# Substitutions in a minibinder against a LuxR-type helix-turn-helix protein

The starting design is a 93-residue minibinder that rests its first and third helices against an HTH luxR-type domain-containing protein from the Terrabacteria group. All structures and changes in binding are computed, not measured.

Target sequence: MRGTVEGQSFVDPNVAGKLLSGYAAVSAPQPTATHYHLSEREGDILRLLAQGLSNADIAAQLFLTEGTVRNYTSEIFKKLGVSDRTQAAVVALKFGLVEI

Starting design: SDELEEERRELRRLIRRLAMSDESEEEKREIREEIIRKMEKLIELIKKMGNPDERERFKERLDFRIDIFLYVLSQDGEDGIEEVKDIRRRLNN

This is the structural model for those sequences.
């Protein structure tokens, strides 16, 4: 059952940090965007925001409006259990969702 | 521009390493110091750019990396936070 933390929120930075601190070095490769139930478009947007692109840059690159990008990022935040763009970028970096 | 992109890639790699590290405080301190040196180098490179639109774009990207780094620092204590705030001031000066 995936809800081992049901009733727990992923939006608190301290909760996100504690989840990541349990991540062992001997673990299998980092989880993918599928682990967080991100769509392909959401994964693309997360990659770009974690690279430091502004919503305006993301919108221009993907041929979307800034408002549409903000809507996607809000949904991404909910799925990652984070409350803002900085936290989302940290999760993306920690789990290897960003290609270097 | 190639030097700038290489330094940005290395900065991302170091921040990820720090965020994932459960290593000694000494090792964490060394990684933090290297990140700070990379940020200072990036500030120098950005300020030398002749194109003001490009300069502003790269300032915004580095400013976001500073946000990420500050968040990572706050999760493991507050060592280095004031130094990084000084770097942000210099970036935006």
């Amino acid at each position: 059952m995936r809800g081992t933390v049901e009733g727990q929120s992923f939006v608190d930075p301290n909760v996100a940090g504690k989840l990541l601190s349990g991540y062992a070095a001997v673990s299998a490769p980092q989880p993918t965007a599928t682990h967080y139930h991100l769509s392909e478009r959401e994964g693309d947007i997360l990659r770009l925001l974690a690279q430091g692109l502004s919503n305006a840059d993301i919108a221009a690159q993907l041929f979307l409006t800034e408002g549409t990008v903000r809507n996607y990022t809000s949904e991404i935040f909910k799925k990652l259990g984070v409350s803002d763009r900085t936290q989302a970028a940290v999760v993306a970096l920690k789990f290897g969702l960003v290609e270097i | 521009s190639d030097e700038l992109e290489e330094e940005r890639r290395e900065l991302r790699r170091l921040i990820r390493r720090l965020a994932m590290s459960d290593e000694s405080e000494e090792e964490k301190r060394e990684i933090r110091e290297e990140i700070i040196r990379k940020m200072e180098k990036l500030i120098e490179l950005i300020k030398k750019m002749g194109n003001p639109d490009e300069r502003e774009r790269f300032k915004e990207r580095l400013d976001f990396r500073i946000d990420i780094f500050l968040y990572v620092l706050s999760q493991d204590g507050e060592d280095g936070i004031e130094e990084v705030k000084d770097i942000r001031r210099r970036l935006n000066n």

On binder helix 1, Arg16 lies against target Leu93 and hydrogen-bonds to its backbone, while Ala19 and Met20 meet target Lys94. On helix 3, Phe64 covers target Gly52, Arg85, Thr86 and Ala89, and Arg65 hydrogen-bonds to the backbone of target Ala50. Binder Ile68 touches target Ala89, and binder Tyr71 spans target Thr86, Gln87 and Val90.

Each candidate is compared with its parent, the best design so far. Residues belong to the binder unless marked as the target's.

## R13F and V72T

Should R13F and V72T be made, recognition of the target is predicted to deteriorate. In the parent, Arg13 only grazes target Ile100, as Val72 does target Val90. The candidate cannot be placed reliably, so its contacts offer no explanation.

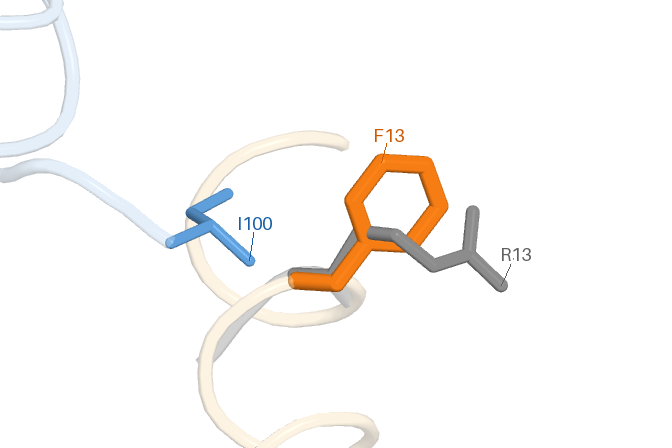
R13F near target Ile100, overlaid on the parent's pose, with the old side chain gray, the new orange and the target blue. Only one of the repeated predictions is pictured each time, with dashes for its possible hydrogen bonds; the discussion ignores those that don't recur across predictions.

## M20F and F64L

In the M20F/F64L candidate, predicted recognition is far poorer than in the parent. No dependable binding mode emerges. Leucine may cover the patch around target Gly52 and Ala89 less well than the Phe64 ring, although a phenylalanine replacing Met20 beside target Lys94 could also be responsible.

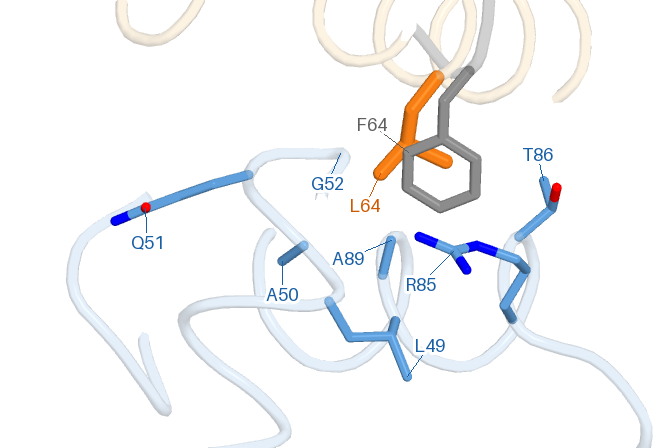
F64L with target Gly52, Arg85, Thr86 and Ala89.

## R13K, A19V and I68V

The binder carrying R13K, A19V and I68V is predicted to outperform the parent in binding. Lys13 settles against target Ile100, which Arg16 now also reaches. Val19 keeps the contact with target Lys94, and position 68 shifts from target Ala89 to Thr86. Closer nonpolar packing along helix 1 may explain the gain, but no substitution is isolated. All three are carried forward.

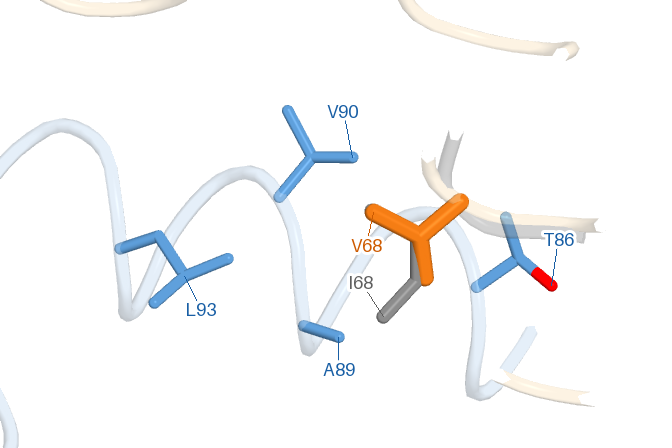
I68V with target Thr86, Ala89, Val90 and Leu93.

## R9K, D67S and Y71W

If R9K, D67S and Y71W are introduced, binding is expected to weaken. Position 9 stays marginal to target Ile100, which Arg12 now contacts, and Ser67 gains a hydrogen bond to target Thr86. Trp71 retains the tyrosine's partners and adds target Gly17. These added contacts do not account for the decline.

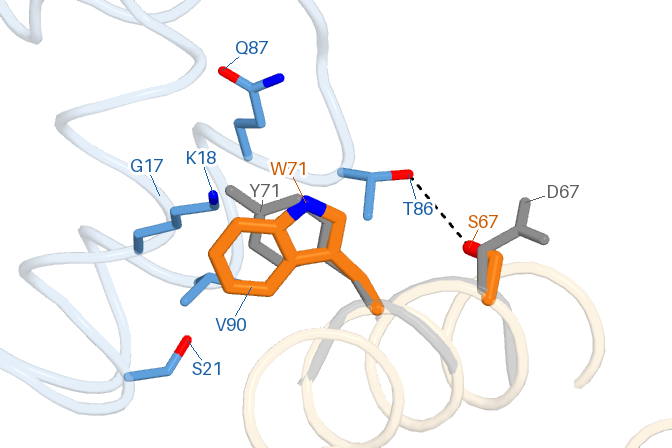
Y71W and D67S with target Gly17, Thr86, Gln87 and Val90, the parent overlaid on the new pose.

## R16Q and R65G

In the R16Q/R65G candidate, computed recognition is greatly improved over the parent. Gln16 preserves the backbone hydrogen bond to target Leu93 and the packing against target Leu93 and Ile100. Gly65 gives up the bond to target Ala50, while Val19 gains contact with target Leu93. Removing two long, charged side chains may let the helices seat better, though their effects cannot be separated. This candidate becomes the parent.

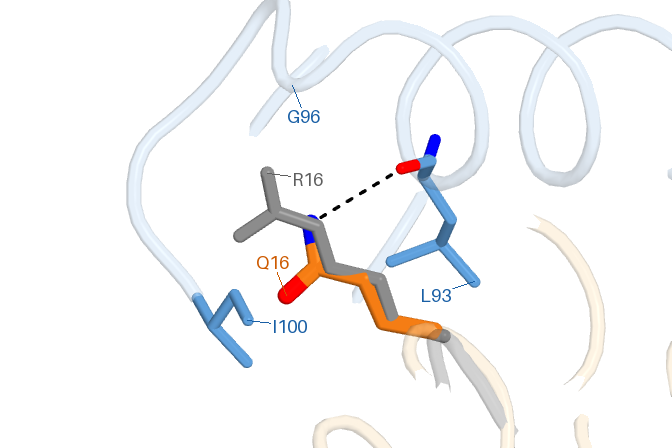
R16Q with target Leu93, Gly96 and Ile100.

## R8K and F64A

Carrying R8K and F64A, the binder underperforms the parent in modelled binding. Of the ring's broad footprint, Ala64 keeps only target Gly52. Lys8 loses the arginine's backbone bond to target Gln51, Lys13 leaves target Ile100, and Glu60 approaches the like-charged target Asp57. New hydrogen bonds from Arg12 to the target backbone at Ala50 and Gln51 apparently fail to compensate.

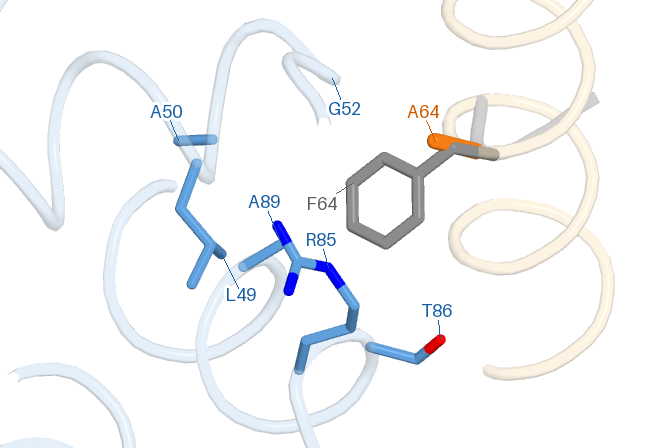
F64A with target Ala50, Gly52, Arg85 and Ala89.

## Q16M and V68Y

Should Q16M and V68Y be made, predicted recognition deteriorates sharply, leaving the binder's placement uncertain. A methionine side chain cannot donate the hydrogen bond that Gln16 makes to target Leu93. Tyrosine may also be too large where Val68 skims target Thr86, Ala89, Val90 and Leu93.

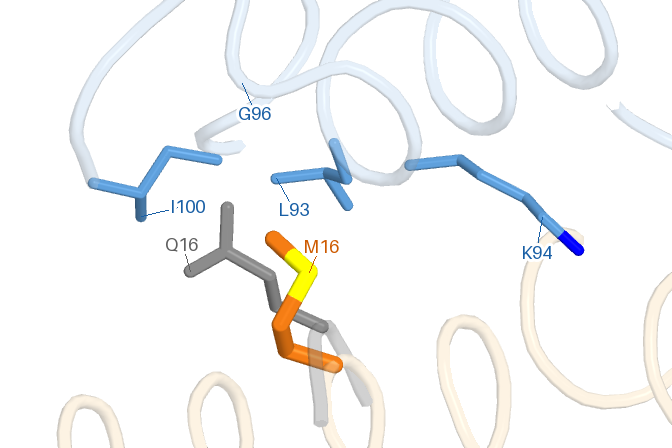
Q16M with target Leu93, Lys94 and Ile100.

## V19Y, F64L and D67E

In the V19Y/F64L/D67E candidate, expected binding is much weaker than in the parent, and no trustworthy complex results. This repeat setback with Leu64 suggests that the ring matters. However, added bulk at position 19, against target Leu93 and Lys94, or a longer acid near target Thr86 could contribute.

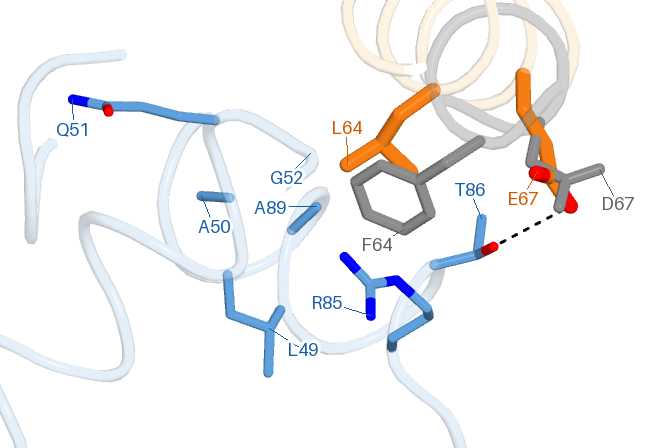
F64L and D67E with target Gly52, Arg85, Thr86 and Ala89.

## R12M and Q16H

The binder bearing R12M and Q16H falls far behind the parent in predicted binding. Met12 trades the arginine's packing against target Gln51 for glancing contacts. His16 keeps the hydrogen bond to target Leu93 but loses target Ile100, suggesting that this bond alone is insufficient.

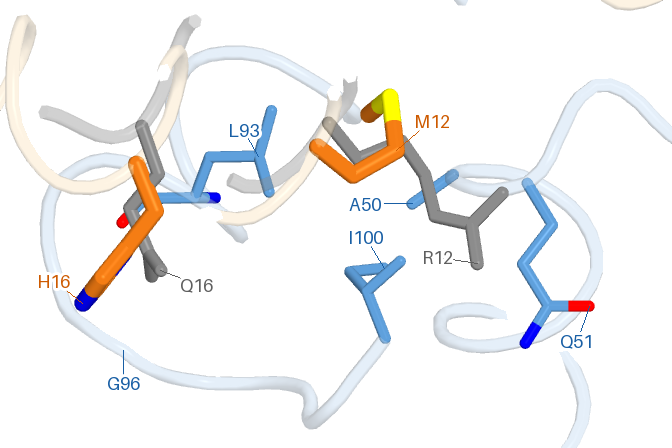
Q16H and R12M with target Gln51, Leu93 and Ile100.

## R8L and F64Y

With R8L and F64Y, recognition is expected to continue essentially unaltered. Leu8 drops the backbone bond to target Gln51, and Arg61 forms one. Tyr64 covers much the same patch as phenylalanine, exchanging target Thr86 for Leu49 and hydrogen-bonding to the backbone of target Arg85. Either ring appears acceptable, and the parent is retained.

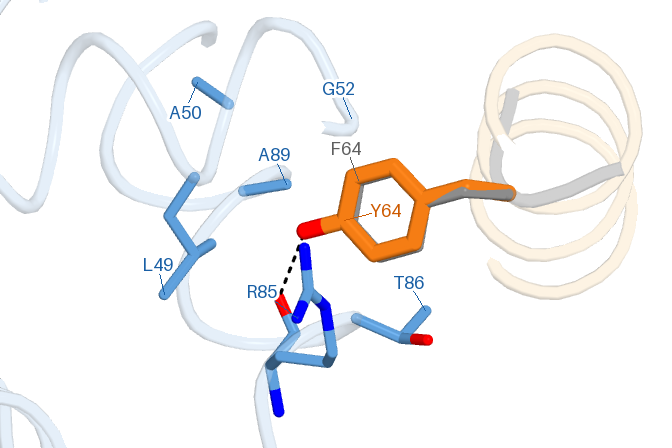
F64Y with target Leu49, Gly52, Arg85 and Ala89.

## V19L and R61H

In the V19L/R61H candidate, modelled recognition roughly equals that of the parent. Leu19 adds target Val90, while Phe64 loses target Ala50. His61 still lies against target Gly52 and Leu53, but replaces the salt bridge to target Asp57 with a hydrogen bond. Gains and losses may cancel, and neither substitution is kept.

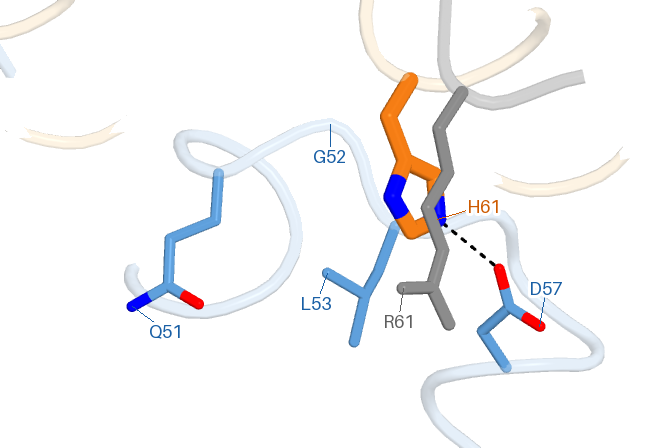
R61H with target Gly52, Leu53 and Asp57.

## V19S, R61W and D67N

The binder carrying V19S, R61W and D67N is predicted to bind less well than the parent. The small, polar Ser19 loses target Leu93. Trp61 gives up target Leu53 and Asp57 while bonding to the backbone of target Gln51, and Asn67 remains peripheral. Arg8, Lys13 and Phe64 also shed contacts, and together the losses plausibly outweigh new packing between Val72 and target Val90.

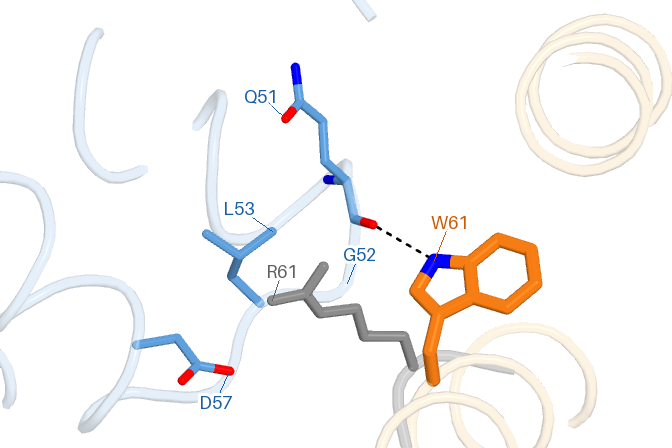
R61W with target Gln51, Gly52, Leu53 and Asp57.

## R12L and Q16H

Should R12L and Q16H be made, computed recognition declines steeply. Leu12 maintains contact with target Gln51 and adds target Ile100. His16 still touches target Leu93 but loses both the hydrogen bond and target Ile100. Histidine may be a poor substitute for the flexible glutamine, although both His16 candidates also lack Arg12.

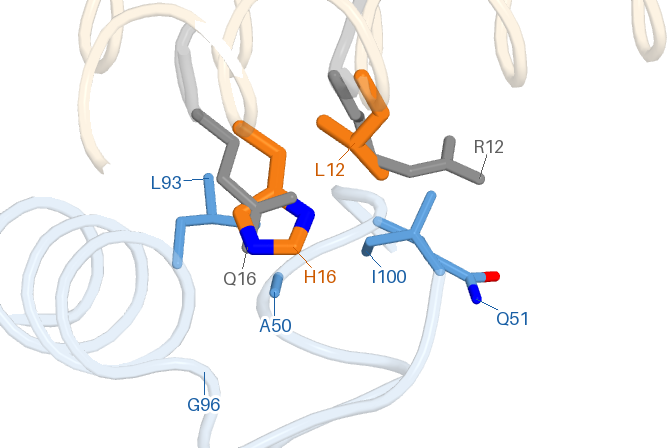
R12L and Q16H with target Gln51, Leu93 and Ile100.

## K13R and V68F

In the K13R/V68F candidate, predicted recognition is far below the parent's, and the binding geometry is unresolved. Arginine displaces the lysine beside target Ile100, but the starting design accommodates it. Crowding by Phe68 near target Ala89 and Val90 is therefore the likelier cause, consistent with the Tyr68 candidate.

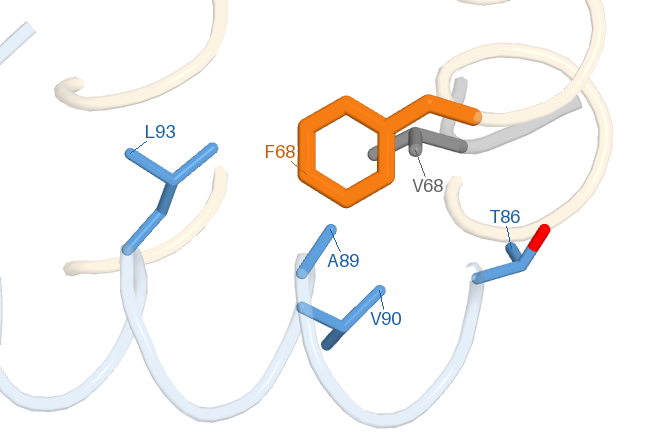
V68F with target Thr86, Ala89, Val90 and Leu93.

## R8L and M20Q

Bearing R8L and M20Q, the binder surpasses the parent in predicted binding. Where Met20 only brushes target Leu93 and Lys94, Gln20 hydrogen-bonds to the backbone of both and rests against the lysine. Arg61 again takes over from position 8 in bonding to target Gln51. The new amide is a plausible source of the gain, though it is not tested alone. Both substitutions are carried forward.

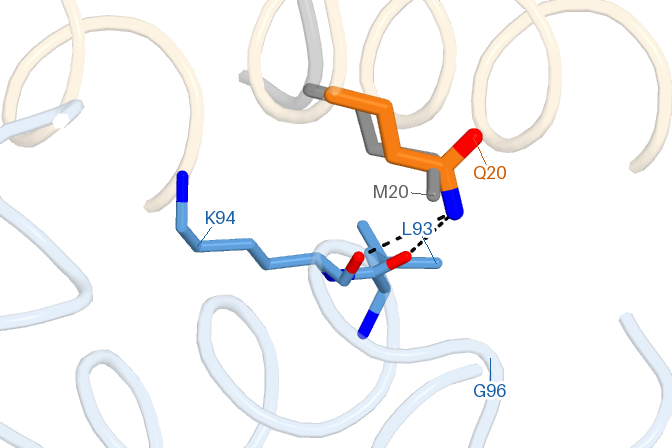
M20Q with target Leu93, Lys94 and Gly96.

## M49L and E60R

If M49L and E60R are introduced, binding is expected to stay about the same. Neither loop position 49 nor position 60 on helix 3 holds a persistent target contact before or after. The parent stands.

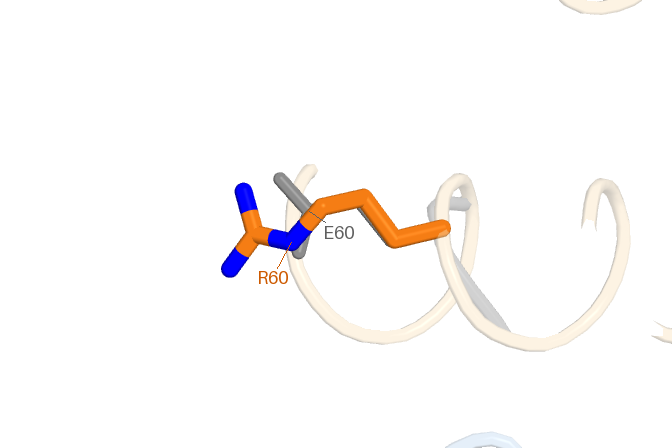
E60R, with no target residue close enough to draw.

## The final design and what the target favors

The best design is the R8L/M20Q candidate, which also inherits R13K, R16Q, A19V, R65G and I68V. It is predicted to bind far better than the starting design, through a confidently modelled interface.

Final design: SDELEEELRELRKLIQRLVQSDESEEEKREIREEIIRKMEKLIELIKKMGNPDERERFKERLDFGIDVFLYVLSQDGEDGIEEVKDIRRRLNN

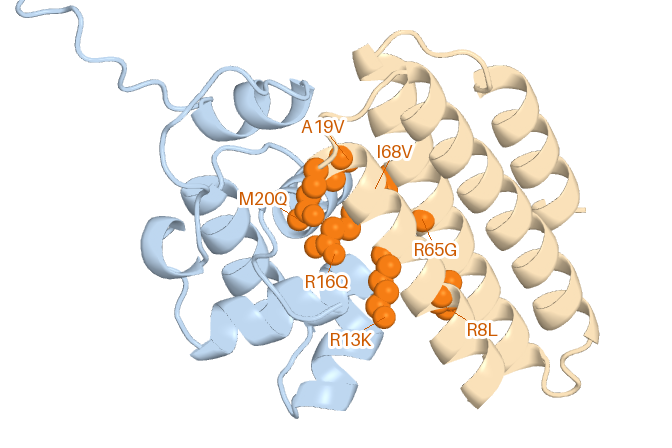
The final complex, with the target pale blue, the binder pale orange and the substituted side chains as orange spheres.

On helix 1, the predictions favor glutamines at positions 16 and 20, whose amides reach the target backbone at Leu93 and Lys94. Around them, Ile15 and a modest aliphatic residue at 19 cover target Leu93, Arg9 and Lys13 lie against target Ile100, and Arg12 meets target Gln51.

On helix 3, they favor phenylalanine or tyrosine at 64, over target Gly52, Arg85 and Ala89, and retaining Tyr71 against target Thr86, Gln87 and Val90. Arginine or histidine suits position 61 beside target Gly52 and Leu53, with small residues at 65 and 68.

The predictions disfavor aromatic bulk at 68, leucine or alanine at 64, and histidine or methionine at 16, although each preference is inferred from combined substitutions.